# Design review: a minibinder for a Rhodothermus AhpC/TSA family protein

Target, an AhpC/TSA family protein from Rhodothermus: MMKSPTSHITRISLYLPSFVLFAWGGYLWYQKLFAAPGAPVDTSASFNTRLVAVYIGSPTCGPSNHPDLPALLRTIRTHLRAYAETHRQGVHFVGVAISRSPADGLKHLERMGPFHEVAAGGRWNSLAFRGLRAMHGGAAATPQLVLYLDAESHPRLLLRLVGVDRIRQWVQAGMPLAEPDMVLSP

Starting binder: FNFKIEEKPKGGLIYLIIRRPASFKKSTMAFITEAAEALIEEAKKFTDYDVELFHRDGIVFARLTPA

Computed backbone of the complex, before any changes:
Amino acid sequence: MMKSPTSHITRISLYLPSFVLFAWGGYLWYQKLFAAPGAPVDTSASFNTRLVAVYIGSPTCGPSNHPDLPALLRTIRTHLRAYAETHRQGVHFVGVAISRSPADGLKHLERMGPFHEVAAGGRWNSLAFRGLRAMHGGAAATPQLVLYLDAESHPRLLLRLVGVDRIRQWVQAGMPLAEPDMVLSP
Amino acid sequence: FNFKIEEKPKGGLIYLIIRRPASFKKSTMAFITEAAEALIEEAKKFTDYDVELFHRDGIVFARLTPA
């Protein structure tokens, strides 16, 4: 059996934030909303490596409304921007609100933002959240912070933090990431 | 309102779409919030649909799925 992993499907169908509308048909339709027909993914170049941070929260979840959380997320965004700049990577912030009301979800994400992409509404059956769970099988919980390194050949989950205490601990530890380069060139 | 709402039926779903106009000068989050409010109001015309709201790259859209 060829042990080149299940990456055939993984490489094509899996990655954030494009996976917010998960499934090949939904993904391709979703891309057409954002691009002129003549500007698809540039097939002549490798995708740039970018760091993708996904916040998942709920306006009706007590821990998601913890008063420290907006400041923690602000600290994280500032750090990840600086990290990405140093490593010449893109950085992308996604907010997902698990909410019955899209309006309530958006108000929550406004407090937690800013974000490049948002998804709100759809409860636990939301297209965005189901896509994220399919990728890592994690429990339905809020708040969460999920970091991915979005690279073409081997997209990688860097970490998943569930709960305000785990997020705070990571910030207090200096927000370590899996692969600090050995040299930062000044 | 200044927003133009596009409606695109597709495969039993309905998409309501607002593209950010060049004349909208406020922040991206202000655009998301104001456009989302317009789409949520427009979605009330479609009974028995669940509404999920998204933003990417200056486009806010509502995905209406049969409830």
């Amino acid at each position: 059996m060829m042990k080149s992993p299940t990456s055939h499907i993984t490489r094509i169908s899996l990655y954030l934030p494009s996976f917010v509308l998960f499934a090949w048909g939904g993904y391709l339709w979703y891309q057409k909303l954002f691009a002129a027909p003549g500007a698809p993914v540039d097939t002549s170049a490798s995708f740039n490596t970018r760091l993708v941070a996904v916040y998942i929260g709920s306006p009706t979840c007590g821990p998601s409304n913890h008063p420290d959380l907006p400041a923690l997320l602000r600290t994280i965004r500032t750090h990840l921007r600086a990290y990405a700049e140093t490593h010449r990577q893109g950085v992308h912030f996604v907010g997902v609100a698990i909410s019955r009301s899209p309006a309530d979800g958006l108000k929550h994400l406004e407090r937690m933002g800013p974000f490049h992409e948002v998804a709100a509404g759809g409860r636990w059956n939301s297209l965005a959240f189901r896509g994220l769970r399919a990728m890592h099988g994690g429990a339905a919980a809020t708040p969460q912070l999920v970091l991915y390194l979005d690279a073409e050949s081997h997209p990688r989950l860097l970490l998943r933090l569930v709960g305000v205490d785990r997020i705070r601990q990571w910030v207090q530890a200096g927000m370590p990431l899996a692969e600090p380069d050995m040299v930062l060139s000044p | 309102f200044n927003f133009k709402i596009e409606e695109k039926p597709k495969g039993g779903l309905i998409y309501l779409i607002i593209r950010r106009p060049a004349s909208f000068k406020k922040s991206t989050m202000a655009f998301i919030t104001e456009a989302a409010e317009a789409l949520i109001e427009e979605a009330k015309k479609f009974t028995d649909y669940d509404v999920e709201l998204f933003h990417r790259d200056g486009i806010v859209f509502a995905r209406l799925t049969p409830a």

All structures and outcomes here were predicted computationally, and none has been tested by experiment.

## The binder's third strand

Step 1 made H55Y on the binder's third strand. The histidine had paired backbone to backbone with target V118 and hydrogen-bonded to the backbone of target H116. The variant was a keeper, predicted to bind better, and became the parent, the design on which further changes were made. Y55 kept the pairing and lay against H116, so broader ring packing may have been worth more than the lost hydrogen bond.

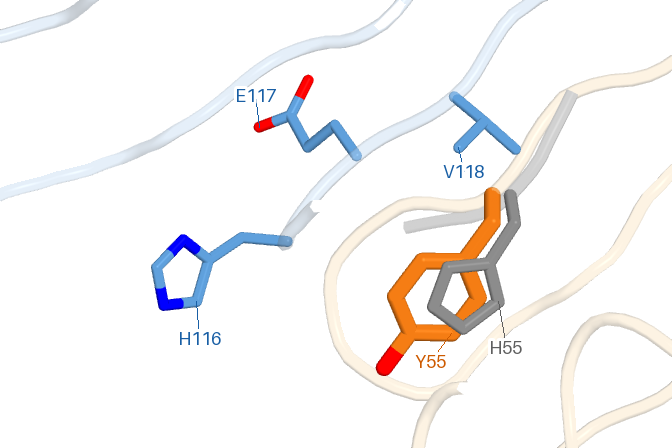
H55Y beside target H116, E117 and V118, with the old side chain gray, the new one orange and target residues blue. The close-ups each come from a single predicted structure, whose polar contacts are dashed; the text follows the consensus of the predictions, so the two can differ.

Step 2 made L53F, at a leucine whose backbone paired with target A120. The variant seemed, in the prediction, to bind less strongly than the parent. F53 kept the pairing and reached target L106 and V118, but the binder shifted and lost contacts with target F34 and A128. The ring may have been too bulky to fit without moving its neighbors.

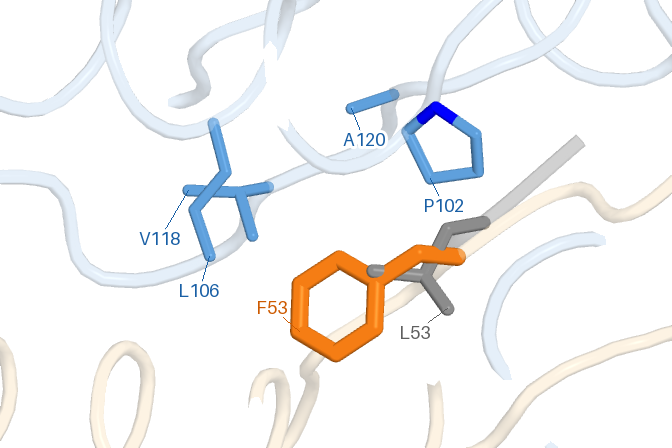
L53F with target P102, L106, V118 and A120.

Step 3 tried L53I at the same leucine opposite target A120. The change was predicted to stabilize the complex and was carried forward. I53 preserved the backbone bond and nestled against target P102 and L106. The binder again shifted and shed some contacts, although its R56 gained target F34. Isoleucine's branched shape suits strands and probably fitted this nonpolar patch better.

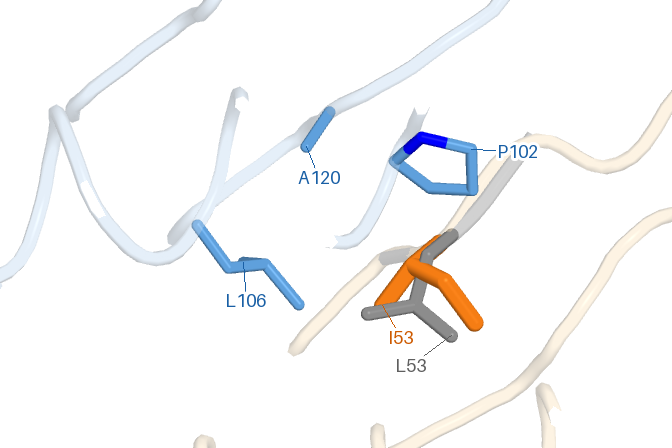
L53I with target P102, L106 and A120, the old binder overlaid on the new pose.

## The helix face and nearby strand and loop positions

Step 4 combined A36E in the binder's helix with G58L in a loop. The alanine had only grazed target L106, and the glycine had no consistent partner. With both changes, the modelled binder held the target far less firmly, and no reliable bound arrangement emerged. A charge beside L106 could have been responsible, as could the loss of a flexible loop glycine.

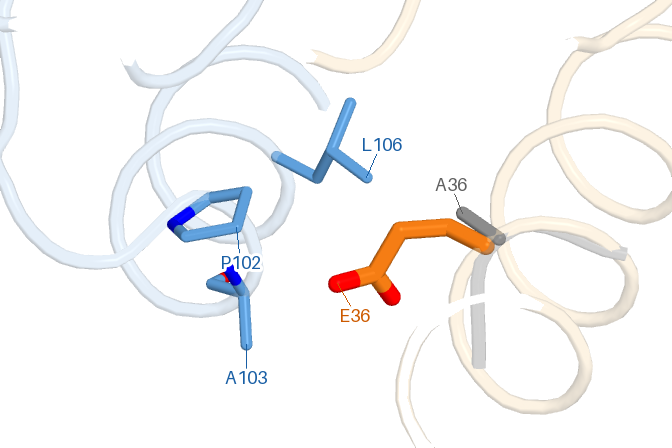
A36E near target P102, A103 and L106, the variant overlaid on the parent's pose.

Step 5 paired A36R, at that alanine near target L106, with E52S. Binder E52 had rested against target G121, G122, S126 and L127, hydrogen-bonding to the L127 backbone. Predicted recognition of the target was far poorer than in the parent, and the binder could not be placed with confidence. Crowding by arginine and loss of the glutamate's contacts were both plausible causes.

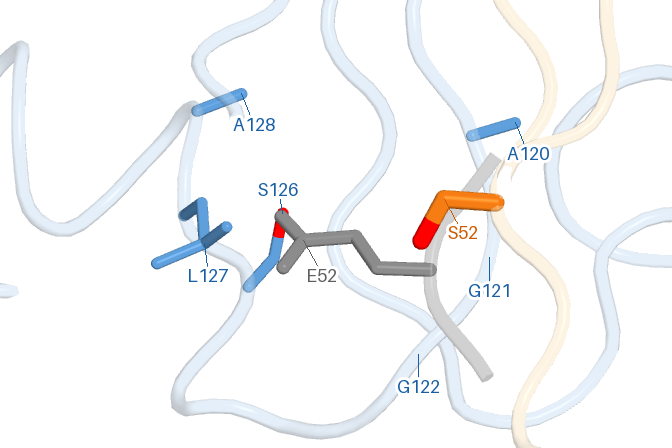
E52S with target G121, G122, S126 and L127.

Step 6 made I40L in the helix and D57N in the loop after the third strand. I40 had touched target P102 and A103, and D57 target F34. Against the parent, predicted binding was stronger, and both changes were kept. L40 retained only P102, while N57 brushed target V41. The binder shifted, bringing its K10, Y15 and F54 onto target P37, A36 and L33, respectively. These added contacts may explain the gain, which could not be assigned to either change alone.

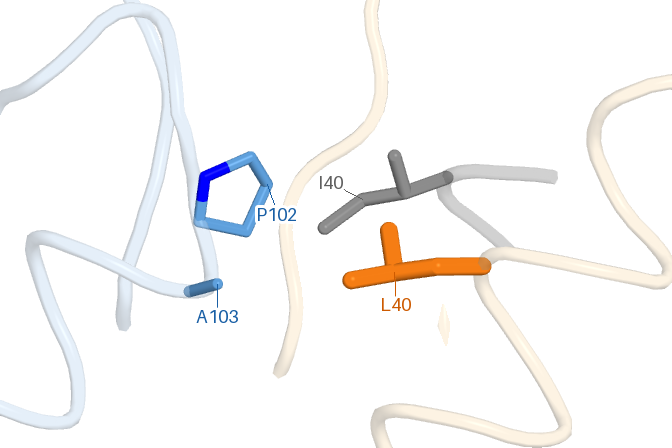
I40L beside target P102 and A103.

## Side chains along the strand pairing

Step 7 made I53M, replacing the isoleucine that sat against target P102 and L106. The variant was one to drop, predicted to bind worse. M53 kept L106 and the backbone bond to target A120 but lost P102, which binder V51 picked up. Like leucine and phenylalanine, methionine lacks isoleucine's branch next to the backbone, suggesting that shape mattered here beyond hydrophobicity.

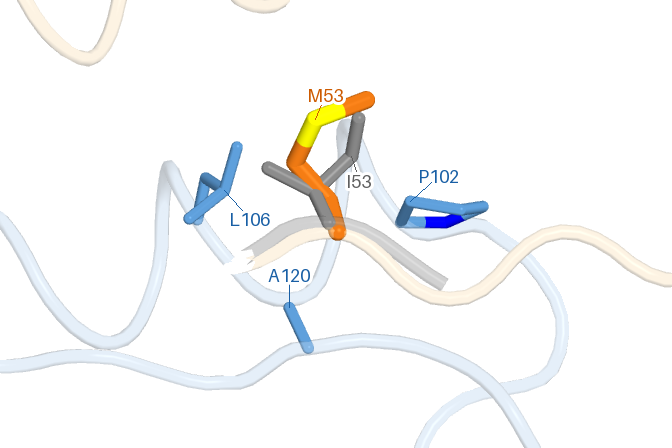
I53M with target P102, L106 and A120, the old binder overlaid on the new pose.

Step 8 combined F54D and R56M. Binder F54 had contacted target L33, F34 and A119, while R56 had leaned on target F34 and formed a salt bridge with target E117. The computed variant appeared to bind far less strongly than the parent. D54 scarcely reached target V118 and A119, M56 met target Y30 and E117, and binder K10 and Y15 came off the target loop at A36 and P37. Putting a charge on a nonpolar patch was a likely cost, though it was not tested alone.

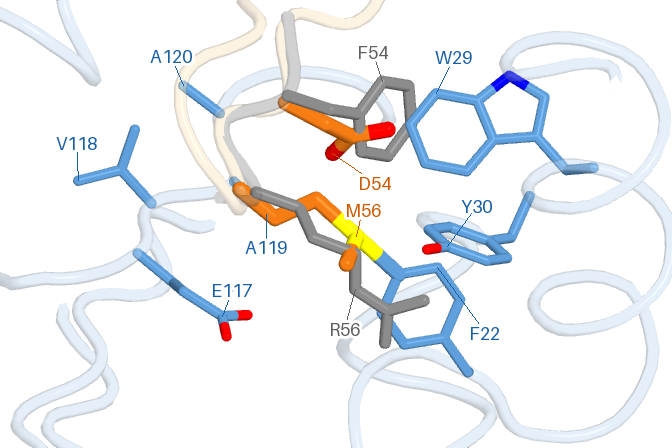
R56M and F54D with target Y30, E117, V118 and A119, the old binder overlaid on the new pose.

## Contacts around target P37 and L106

Step 9 made K8M on the first strand and A36V in the helix. Binder K8 had lain against target P37, and binder A36 had lightly touched target L106. The pair was predicted to destabilize the complex greatly. M8 still met P37 and V36 pressed on L106, while contacts with target L33 and A36 were lost and others formed. The contacts did not readily explain so large a drop. All three replacements of binder A36 had accompanied large losses, hinting at a need for a small residue, but each came with a second change.

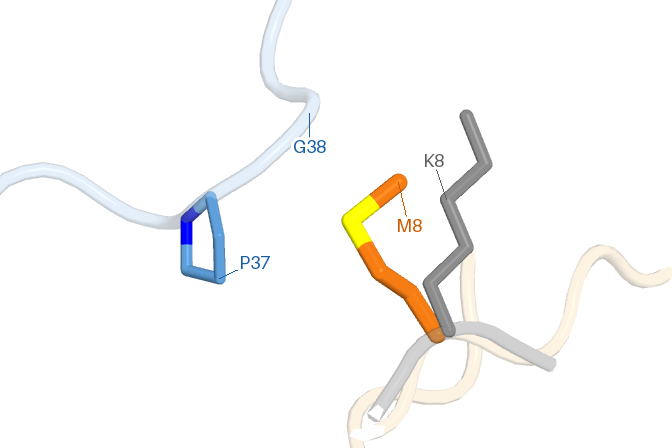
K8M beside target P37 and G38.

Step 10 made F61Y on the fourth strand, where the phenylalanine rested on target F34 and A36. With F61Y, the modelled binder held the target about as firmly, and the parent was retained. Y61 touched both residues only faintly, and binder R63 lost its hydrogen bond to the backbone of target L33. The added hydroxyl apparently found no useful partner.

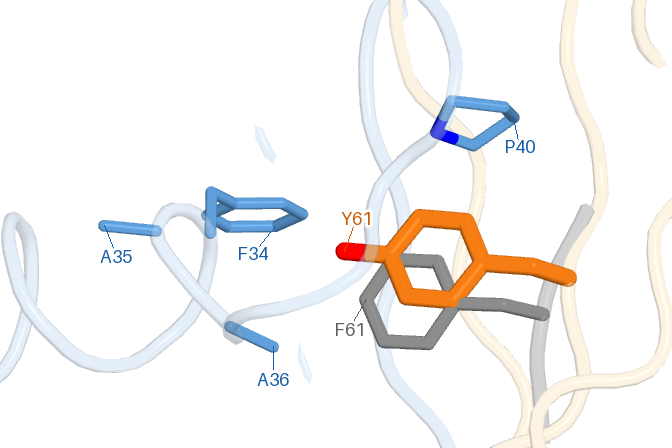
F61Y with target F34, A35, A36 and P40.

## The strand and loop facing target E117

Step 11 made R56S, removing the arginine that contacted target F34 and formed the salt bridge with target E117. Predicted recognition was about equal to that of the parent, which stayed in place. S56 hydrogen-bonded to E117, and the binder shifted, gaining target L127 while releasing target A36 and P37. The salt bridge therefore looked replaceable, at least by another polar contact.

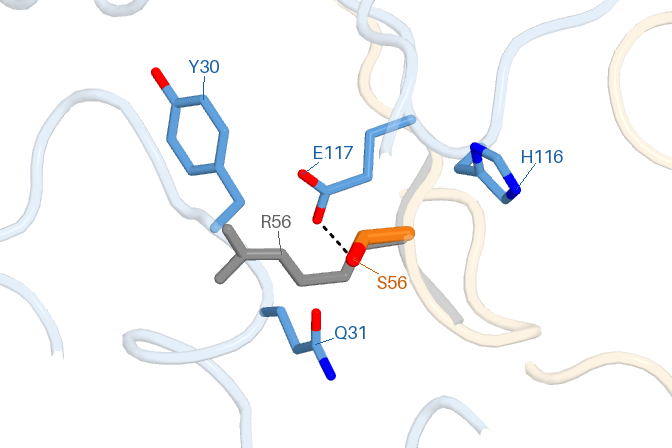
R56S with target Y30, Q31, H116 and E117, the old binder overlaid on the new pose.

Step 12 combined F54M and R56Y, at the residues that together covered target L33, F34, E117 and A119. Compared with the parent, computed binding was weaker. M54 kept only A119, Y56 lay against target Y27, Q31 and E117, and binder K10 and Y15 again left the target loop. Since R56S had tolerated that departure, losing the F54 ring was the likelier cause, although tyrosine's bulk could have contributed.

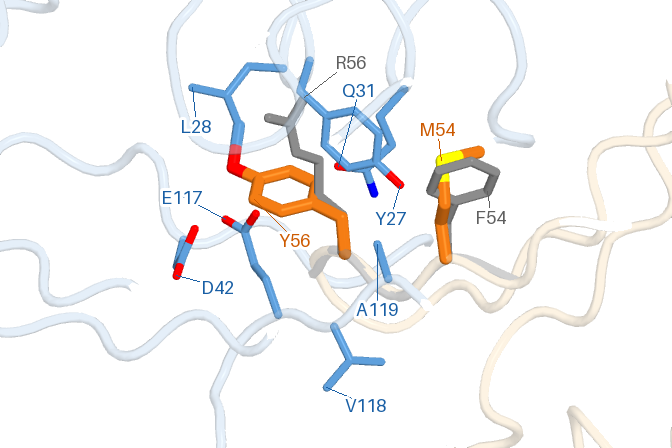
R56Y and F54M with target Y27, Q31, E117 and A119, the old binder overlaid on the new pose.

Step 13 paired I53F with N57W. Binder I53 had touched target P102 and L106, and N57 had just reached target V41. This variant was dropped, being predicted to bind far worse. F53 exchanged P102 for target V118, W57 only skimmed target Y30, P40 and E117, and the binder's shift cost contacts with target A36 and P37. Phenylalanine had already fared worse alone at position 53, and a large tryptophan with little to rest on may have added to the penalty.

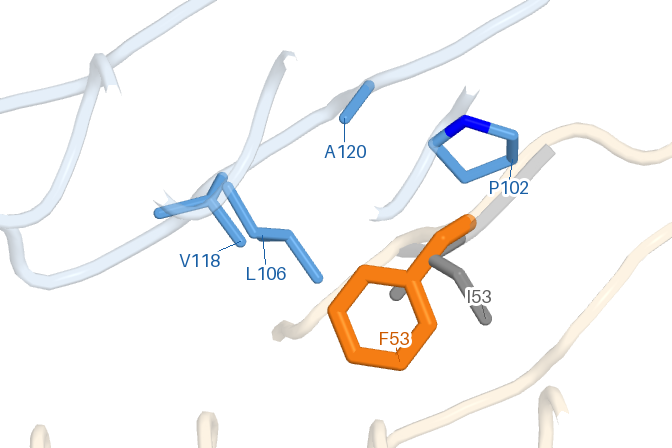
I53F with target P102, L106, V118 and A120, the old binder overlaid on the new pose.

## The helix beside target L106 and E110

Step 14 made M29F in the helix and A67Q at the binder's C-terminus. M29 had contacted target E110, whereas A67 had no lasting contact. The variant seemed, as modelled, to bind more strongly, and it became the parent. F29 spread across target L106, L109 and E110, and binder N57 gained a hydrogen bond to the backbone of target V41. Q67 still had no steady partner, so the ring's wider coverage was a plausible explanation, but the two changes were never separated.

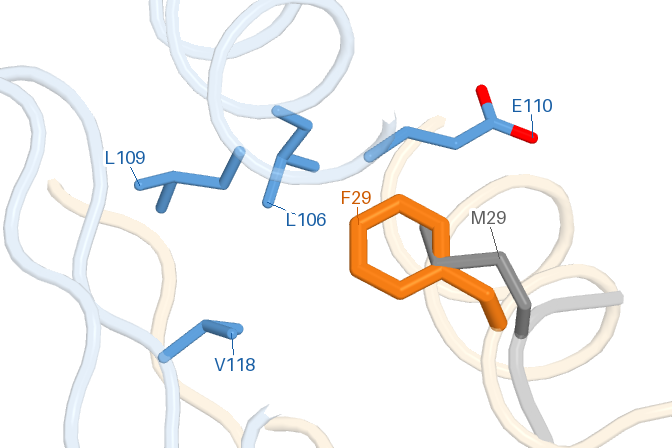
M29F with target L106, L109, E110 and V118.

Step 15 made I32W, at a helix residue that sat against target L106 and V118. The predicted outcome was a much less stable complex. W32 kept V118 but lost L106, and binder Y15 and N57 lost their contacts with target A36 and V41, despite some new packing elsewhere. The indole was probably too large for the space that isoleucine had filled.

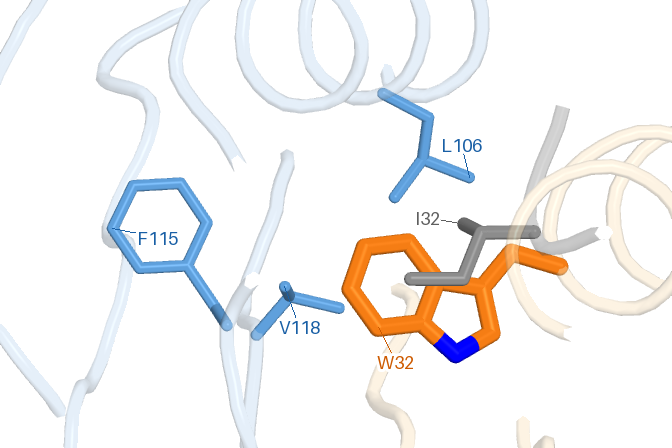
I32W with target L106, F115 and V118.

## The whole interface

The best design came from step 14 and carried M29F, I40L, L53I, H55Y, D57N and A67Q. It was predicted to bind far better than the start, with a confidently modelled interface.

Its sequence was: FNFKIEEKPKGGLIYLIIRRPASFKKSTFAFITEAAEALLEEAKKFTDYDVEIFYRNGIVFARLTPQ

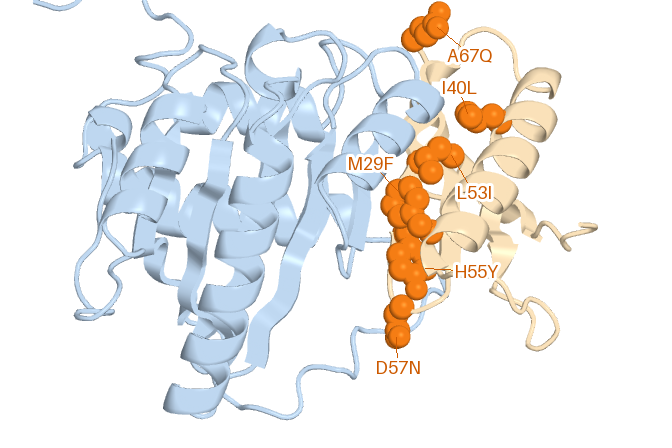
The final complex, with the target pale blue, the binder pale orange and side chains that differ from the start as orange spheres.

The predictions favored a binder strand paired with target V118 and A120 through positions 55 and 53, with well-fitted nonpolar side chains around it. Tyrosine did better than histidine at binder position 55, and isoleucine was the best residue tried at 53. In the binder's helix, F29, I32 and L40 together covered target P102, L106, L109 and E110, which suggested a ring at 29 and medium aliphatic residues at 32 and 40.

Binder F54 and F61 supplied aromatic surface around target F34, while binder K8, K10 and Y15 met target P37. Among the polar residues, binder D50 formed a salt bridge with target R123, binder E52 lay against target G122 and S126, and binder R19, N57 and R63 hydrogen-bonded to the target's backbone. There was latitude at binder position 56, for arginine or serine, and at 61, for phenylalanine or tyrosine.

The predictions disfavored tryptophan at binder position 32 and phenylalanine or methionine at 53. On the less certain evidence of paired changes, they also argued against enlarging binder A36 or giving up the ring of binder F54, especially for a charged side chain.